A tryptophan, the only one in the target chain, sat amid the largely nonpolar binding site on this inositol monophosphatase from Actinomycetes. The binder was a helical miniprotein of 86 residues. All structures and binding outcomes described here were computed, not measured.

Target sequence: MDFGSIGLCHVAAGFTDCMVEFAKGFAIWDLAPGHYILNAAGGAVLDLEGHPIPLDYRLTTLADIGEAMNRRQKFVAATDLKLAQDVLKAMTKA

Starting binder: HLKDNKKFIESLEKLEKKLEEYVKEAKSKEEAIEKFLEAILKNKELSNPVRAIYLSLIFSLEDSSKEEFLKEFKDYVELFKKVLQQ

## Mutant 1: N48R, S60G, Y76M, V83I

When N48R, S60G, Y76M and V83I were introduced, predicted binding improved, and a credible complex appeared where the start had none. On binder helix 3, Arg48 formed a salt bridge with target Asp56, though close to target Arg58, and Gly60 grazed target Phe3 and Trp29. On helix 4, Met76 lay against target Phe3 and Ile6, and Ile83 against target Cys9, Ala12 and Ile37. No edit could be credited alone; all four were carried forward in the incumbent.

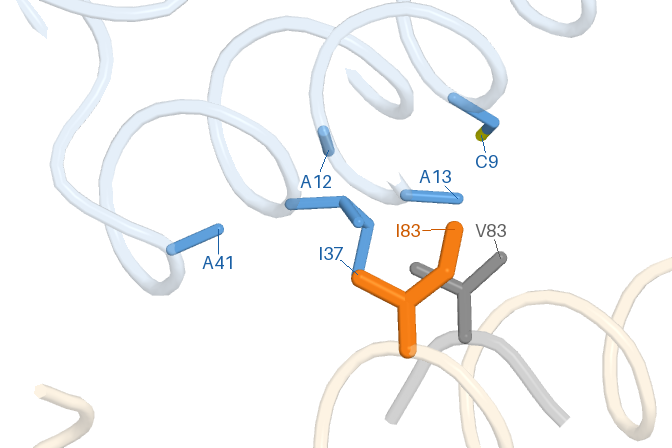
V83I beside target Cys9, Ala12 and Ile37, with the old side chain gray, the new one orange and target residues blue. These views use one predicted model apiece and draw its polar contacts as dashes; a bond that most other predictions lack is treated as absent in the text.

## Mutant 2: A52L, L55V, G60S, L79M

With A52L, L55V, G60S and L79M made, binding was predicted to be far poorer. Binder Ala52 had met target Tyr36, binder Leu55 target Leu59 and Ile65, and binder Leu79 target Cys9. Changing these while restoring the serine left no reliable complex, and the blame could not be divided.

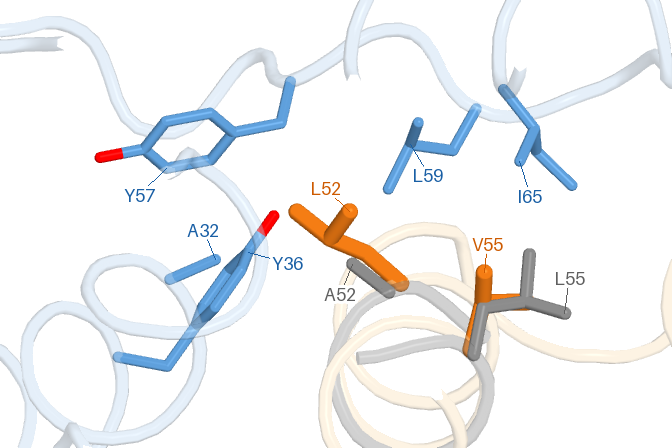
A52L and L55V near target Tyr36, Leu59 and Ile65.

## Mutant 3: S56G

Once S56G went ahead, the incumbent was outperformed in predicted binding, and the edit was kept. Ser56 on binder helix 3 had pressed against target Trp29 and Pro33; glycine only skimmed them and target Phe3. Binder Ile53 shifted from target Tyr36 to Ile37, and binder Ile83 reached target Ala13. Removing a hydroxyl from this nonpolar patch may have let the helix settle more comfortably.

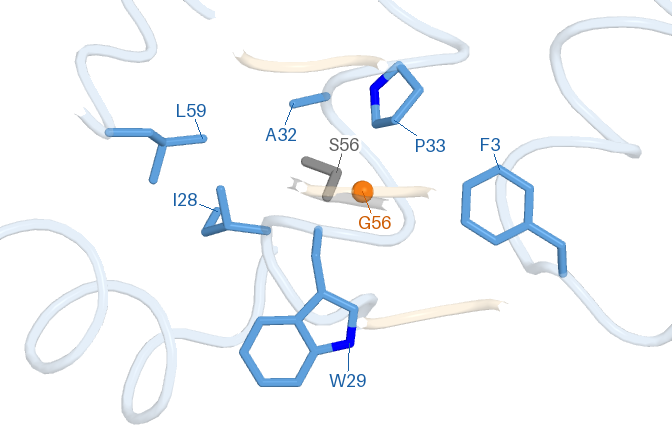
S56G facing target Phe3, Trp29 and Pro33.

## Mutant 4: L79M

The modelled grip of the L79M mutant loosened. On binder helix 4, methionine kept leucine's contact with target Cys9 and added target Ile6. However, binder Met76 lost that same isoleucine and binder Leu61 lost target Phe3, suggesting that the longer chain competed with its neighbours.

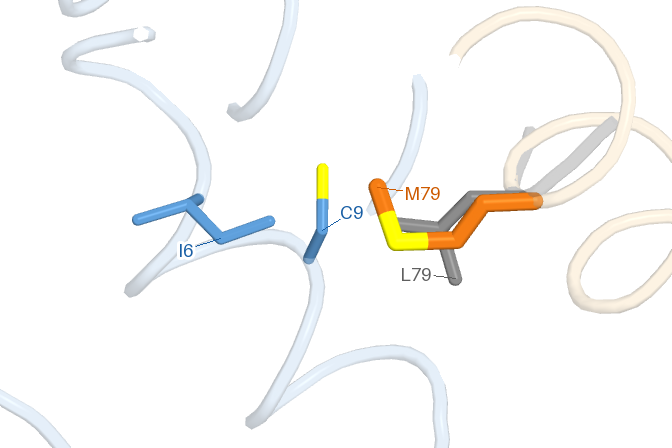
L79M beside target Ile6 and Cys9.

## Mutant 5: I53W

When I53W entered the incumbent, predicted binding was greatly weakened. Ile53 on binder helix 3 had rested on target Pro33 and Ile37, whereas the mutant could not be placed reliably. An indole ring was probably too bulky to fit against this target helix.

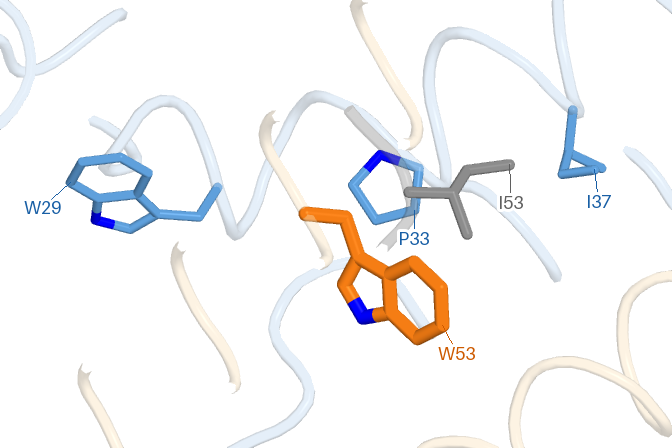
I53W near target Trp29, Pro33 and Ile37.

## Mutant 6: A52S

With A52S made, much poorer binding was expected. Serine on binder helix 3 touched target Tyr36 just as alanine had, and binder Arg48 no longer lay near the like-charged target Arg58, so the contacts did not explain the drop. The cost of burying a hydroxyl was one possibility.

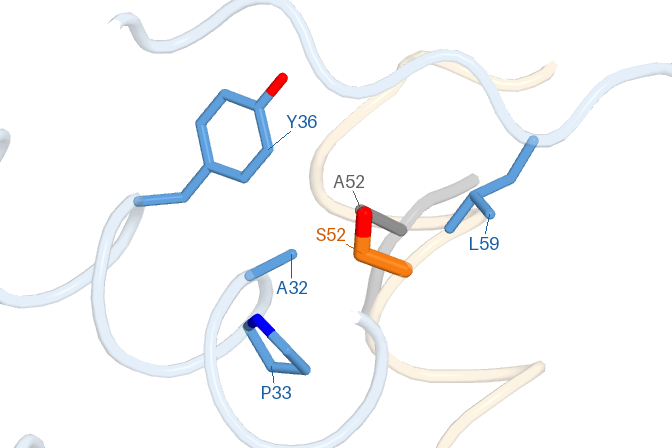
A52S among target Ala32, Pro33, Tyr36 and Leu59.

## Mutant 7: F80L

After F80L, the incumbent remained the better predicted binder. Phe80 on binder helix 4 had covered target Cys9 and Ile37, which leucine scarcely reached. Despite gains elsewhere, binder Leu79 lost target Cys9 and binder Ile83 lost target Ile37. The ring's volume apparently supported this whole patch.

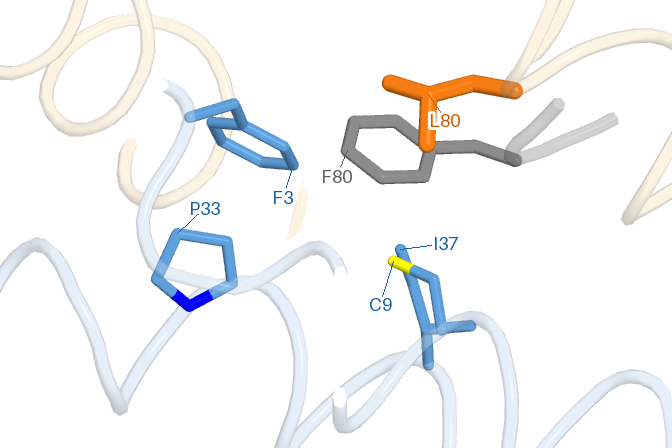
F80L near target Phe3, Cys9 and Ile37.

## Mutant 8: R51Y

The predicted grip of the R51Y mutant loosened sharply. Arg51 on binder helix 3 had lain along target loop residues Leu59 and Thr60, and with tyrosine no convincing complex emerged. A rigid ring may have been unable to follow the loop as the flexible arginine did.

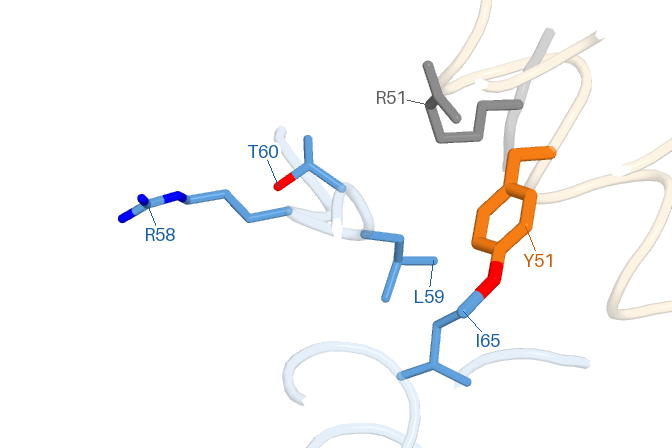
R51Y beside target Arg58, Leu59 and Thr60.

## Mutant 9: L55E

When L55E was introduced, computed binding was severely weakened. Leu55 on binder helix 3 had nestled against target Leu59 and Ile65, while the mutant had no dependable bound position. Burying a carboxylate between those hydrocarbon side chains was probably too costly.

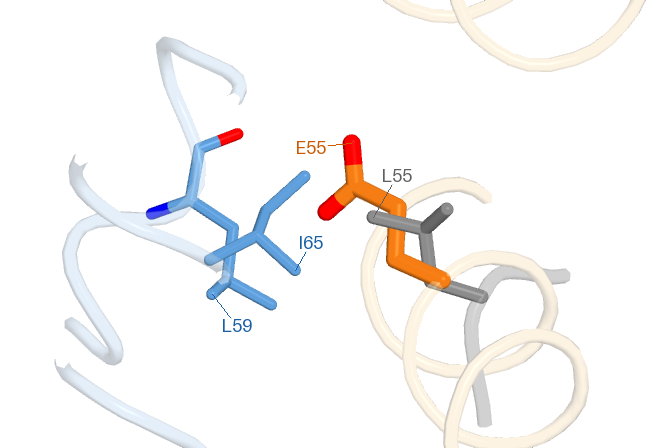
L55E facing target Leu59 and Ile65.

## Mutant 10: R48Q, F59M, F80Y, Q86D

With R48Q, F59M, F80Y and Q86D made, predicted binding was far poorer. Binder Gln48 gained hydrogen bonds to target Thr60 and the target Leu59 backbone, and binder Tyr80 kept phenylalanine's partners. But binder Met59 held only target Trp29, losing Ile65 and Met69, and binder Asp86 lost glutamine's hydrogen bond to the target Ala12 backbone. The new polar contacts seemingly could not offset the losses, although no edit was isolated.

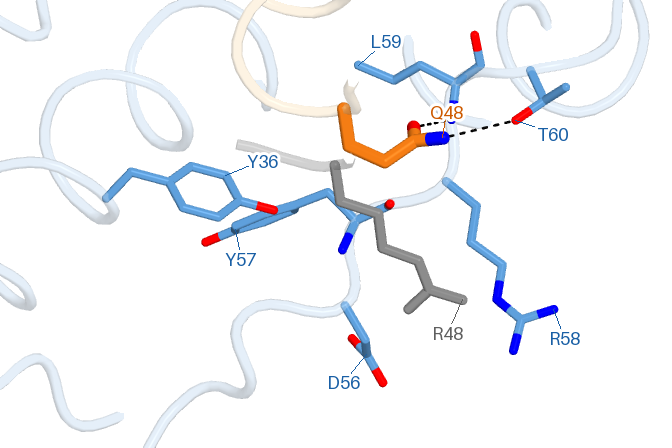
R48Q near target Asp56, Arg58, Leu59 and Thr60.

## Mutant 11: L37A

Once L37A went ahead, the incumbent was by far the better predicted binder. Leu37 on binder helix 2 had no persistent target partner, so interface contacts did not explain why the complex became uncertain. The leucine may have braced the binder's own fold.

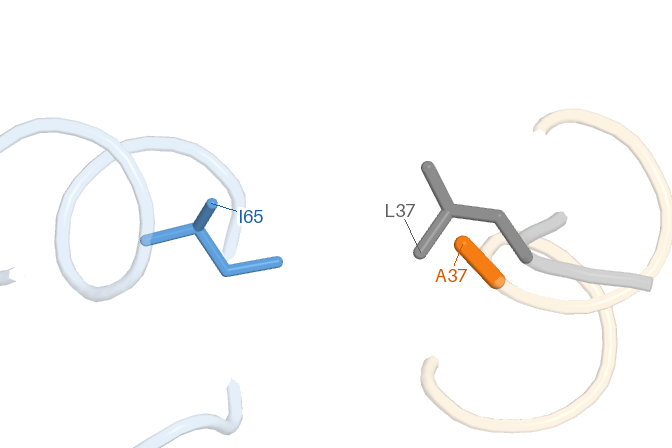
L37A with target Ile65.

## Mutant 12: A52L

The computed grip of the A52L mutant slackened greatly. Binder Ala52 had fitted against target Tyr36, and leucine alone was enough to leave no trustworthy complex. Together with the serine result, this suggested a tight space suited to a small, nonpolar side chain.

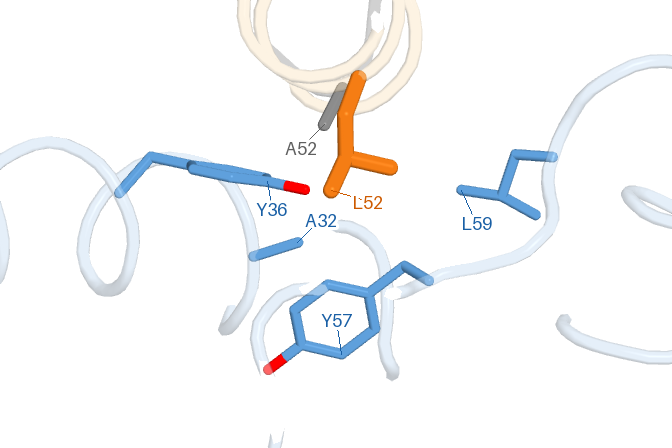
A52L among target Ala32, Tyr36, Tyr57 and Leu59.

## Mutant 13: L41E, I53A, L55N, L57V

When L41E, I53A, L55N and L57V were introduced, predicted binding fell steeply, with no reliable placement. Binder Leu41 had touched target Leu62 and Ile65, and binder Leu57 target Phe3, while binder Ile53 and Leu55 had supplied further nonpolar packing. Shrinking some and making others polar probably removed too much hydrophobic surface.

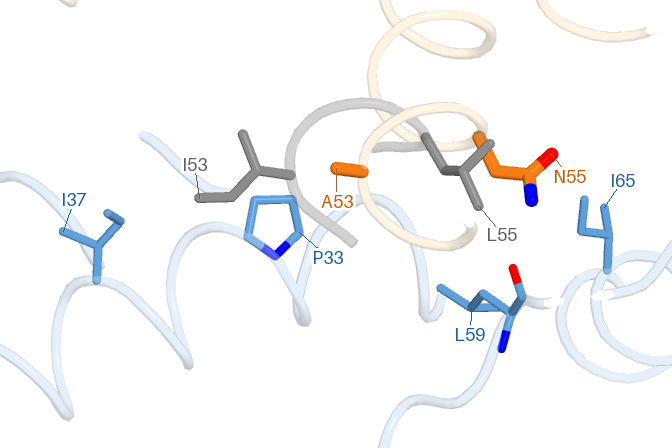
L55N and I53A, overlaid on the incumbent's pose, near target Pro33, Ile37, Leu59 and Ile65.

## Mutant 14: N5H, F8M, I53R, F59H

With N5H, F8M, I53R and F59H made, far poorer binding was expected, and the bound arrangement was unresolved. On binder helix 1, Asn5 had made no lasting contact and Phe8 had only brushed target Ile37. The likelier causes were a charge replacing binder Ile53 and a polar ring replacing binder Phe59 against target Trp29, Ile65 and Met69, but neither was tested alone.

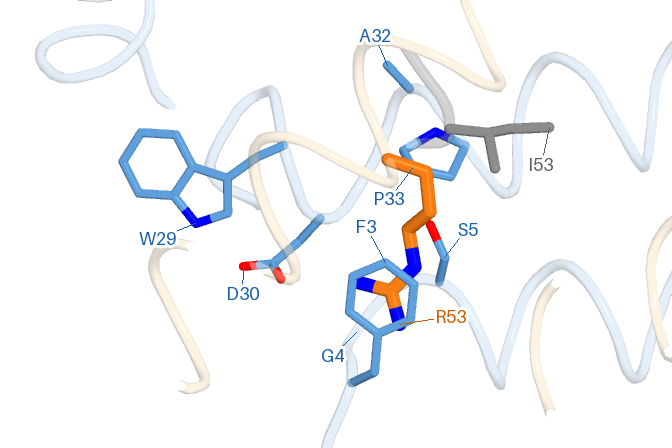
I53R, overlaid on the incumbent's pose, near target Trp29, Asp30 and Pro33.

## Mutant 15: I53M

After I53M, the incumbent stayed ahead in predicted binding. Binder Met53 met target Pro33 and Ile37 as isoleucine had, so the contacts offered no explanation. A flexible, unbranched chain may have cost more to hold in place.

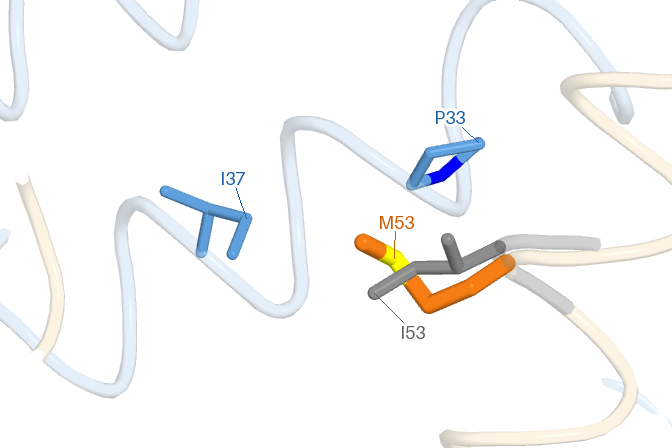
I53M beside target Pro33 and Ile37.

## Mutant 16: R48H, Y54F, F69I, E72S

The modelled grip of the mutant carrying R48H, Y54F, F69I and E72S loosened greatly. Binder His48 leaned on target Tyr57 and hydrogen-bonded to its backbone, while binder Ser72 retained little of glutamate's contact with target Met1. Binder positions 54 and 69 had no steady partners before or after. Elsewhere, binder Ile53, Leu57 and Phe59 lost target Ile37, Phe3 and Met69 respectively, which may have outweighed the new bond.

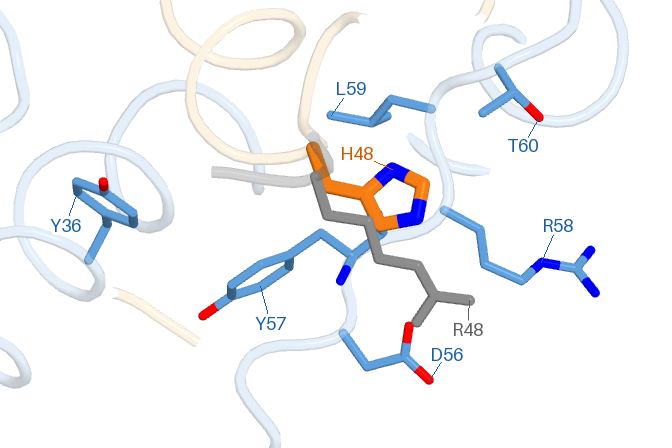
R48H near target Asp56, Tyr57 and Arg58.

## Mutant 17: R51K

When R51K was introduced, predicted binding weakened. Binder Lys51 kept target Thr60 but lost target Leu59, and binder Phe59 lost target Met69. Positive charge alone seemed insufficient; arginine's reach and flat tip probably mattered.

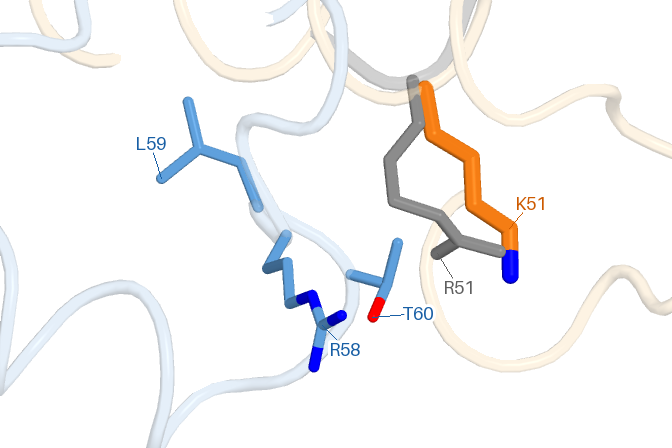
R51K beside target Arg58, Leu59 and Thr60.

## Mutant 18: I53V

With I53V made, binding was predicted to be far better, and the edit was kept. Binder Val53 retained target Pro33 and exchanged target Ile37 for Tyr36. Binder Phe8 settled onto target Tyr36 and Ile37, and binder Arg48 onto target Asp56, although binder Arg51, Ala52 and Ile83 gave up packing with target Thr60, Tyr36 and Ala13 respectively. Losing one carbon while keeping the branch may have let the helices seat more closely.

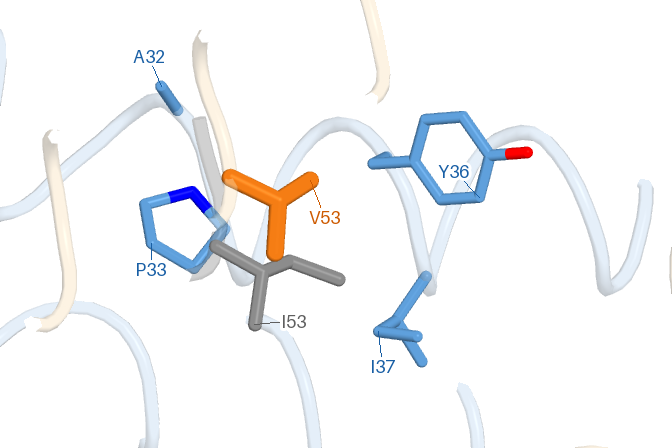
I53V among target Pro33, Tyr36 and Ile37.

## The best design

The best design carried N48R, I53V, S56G, S60G, Y76M and V83I. It was predicted to bind far better than the start, through a confidently modelled interface.

Final sequence: HLKDNKKFIESLEKLEKKLEEYVKEAKSKEEAIEKFLEAILKNKELSRPVRAVYLGLIFGLEDSSKEEFLKEFKDMVELFKKILQQ

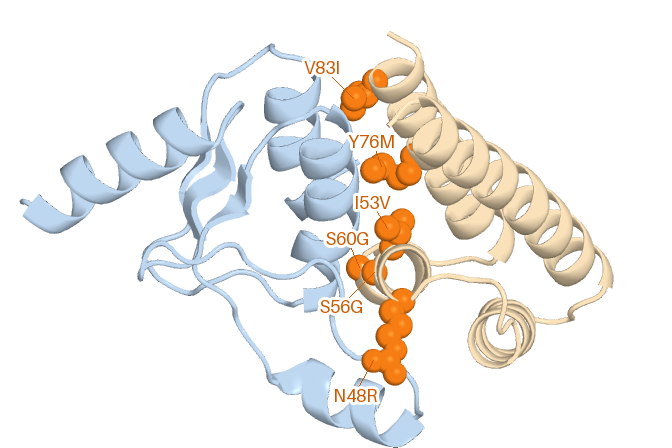
The final complex, with the target pale blue, the binder pale orange and side chains differing from the start as orange spheres.

## What the target wanted

The predictions favoured a broad nonpolar face centred on binder helix 3, with small residues opposite the target helix running from Trp29 to Ile37: alanine at 52, valine at 53 and glycine at 56. Larger hydrophobes surrounded them. Binder Leu41, Leu55 and Phe59 converged on target Ile65, with the latter two also on target Trp29. Binder Leu57, Leu61 and Met76 covered target Phe3, and binder Leu79, Phe80 and Ile83 gathered around target Cys9. Along the target loop, arginine was preferred at binder position 51, where it hydrogen-bonded to the target Thr60 backbone. Binder Arg48 paired with target Asp56, though its separate value was untested.

The predictions disfavoured extra bulk at binder positions 52 and 53, a hydroxyl at 52, charge at 55, methionine at 53 or 79, and shrinking binder Phe80 or Leu37. Mutants that gained hydrogen bonds at the loop while losing nonpolar packing were also predicted to bind far less well.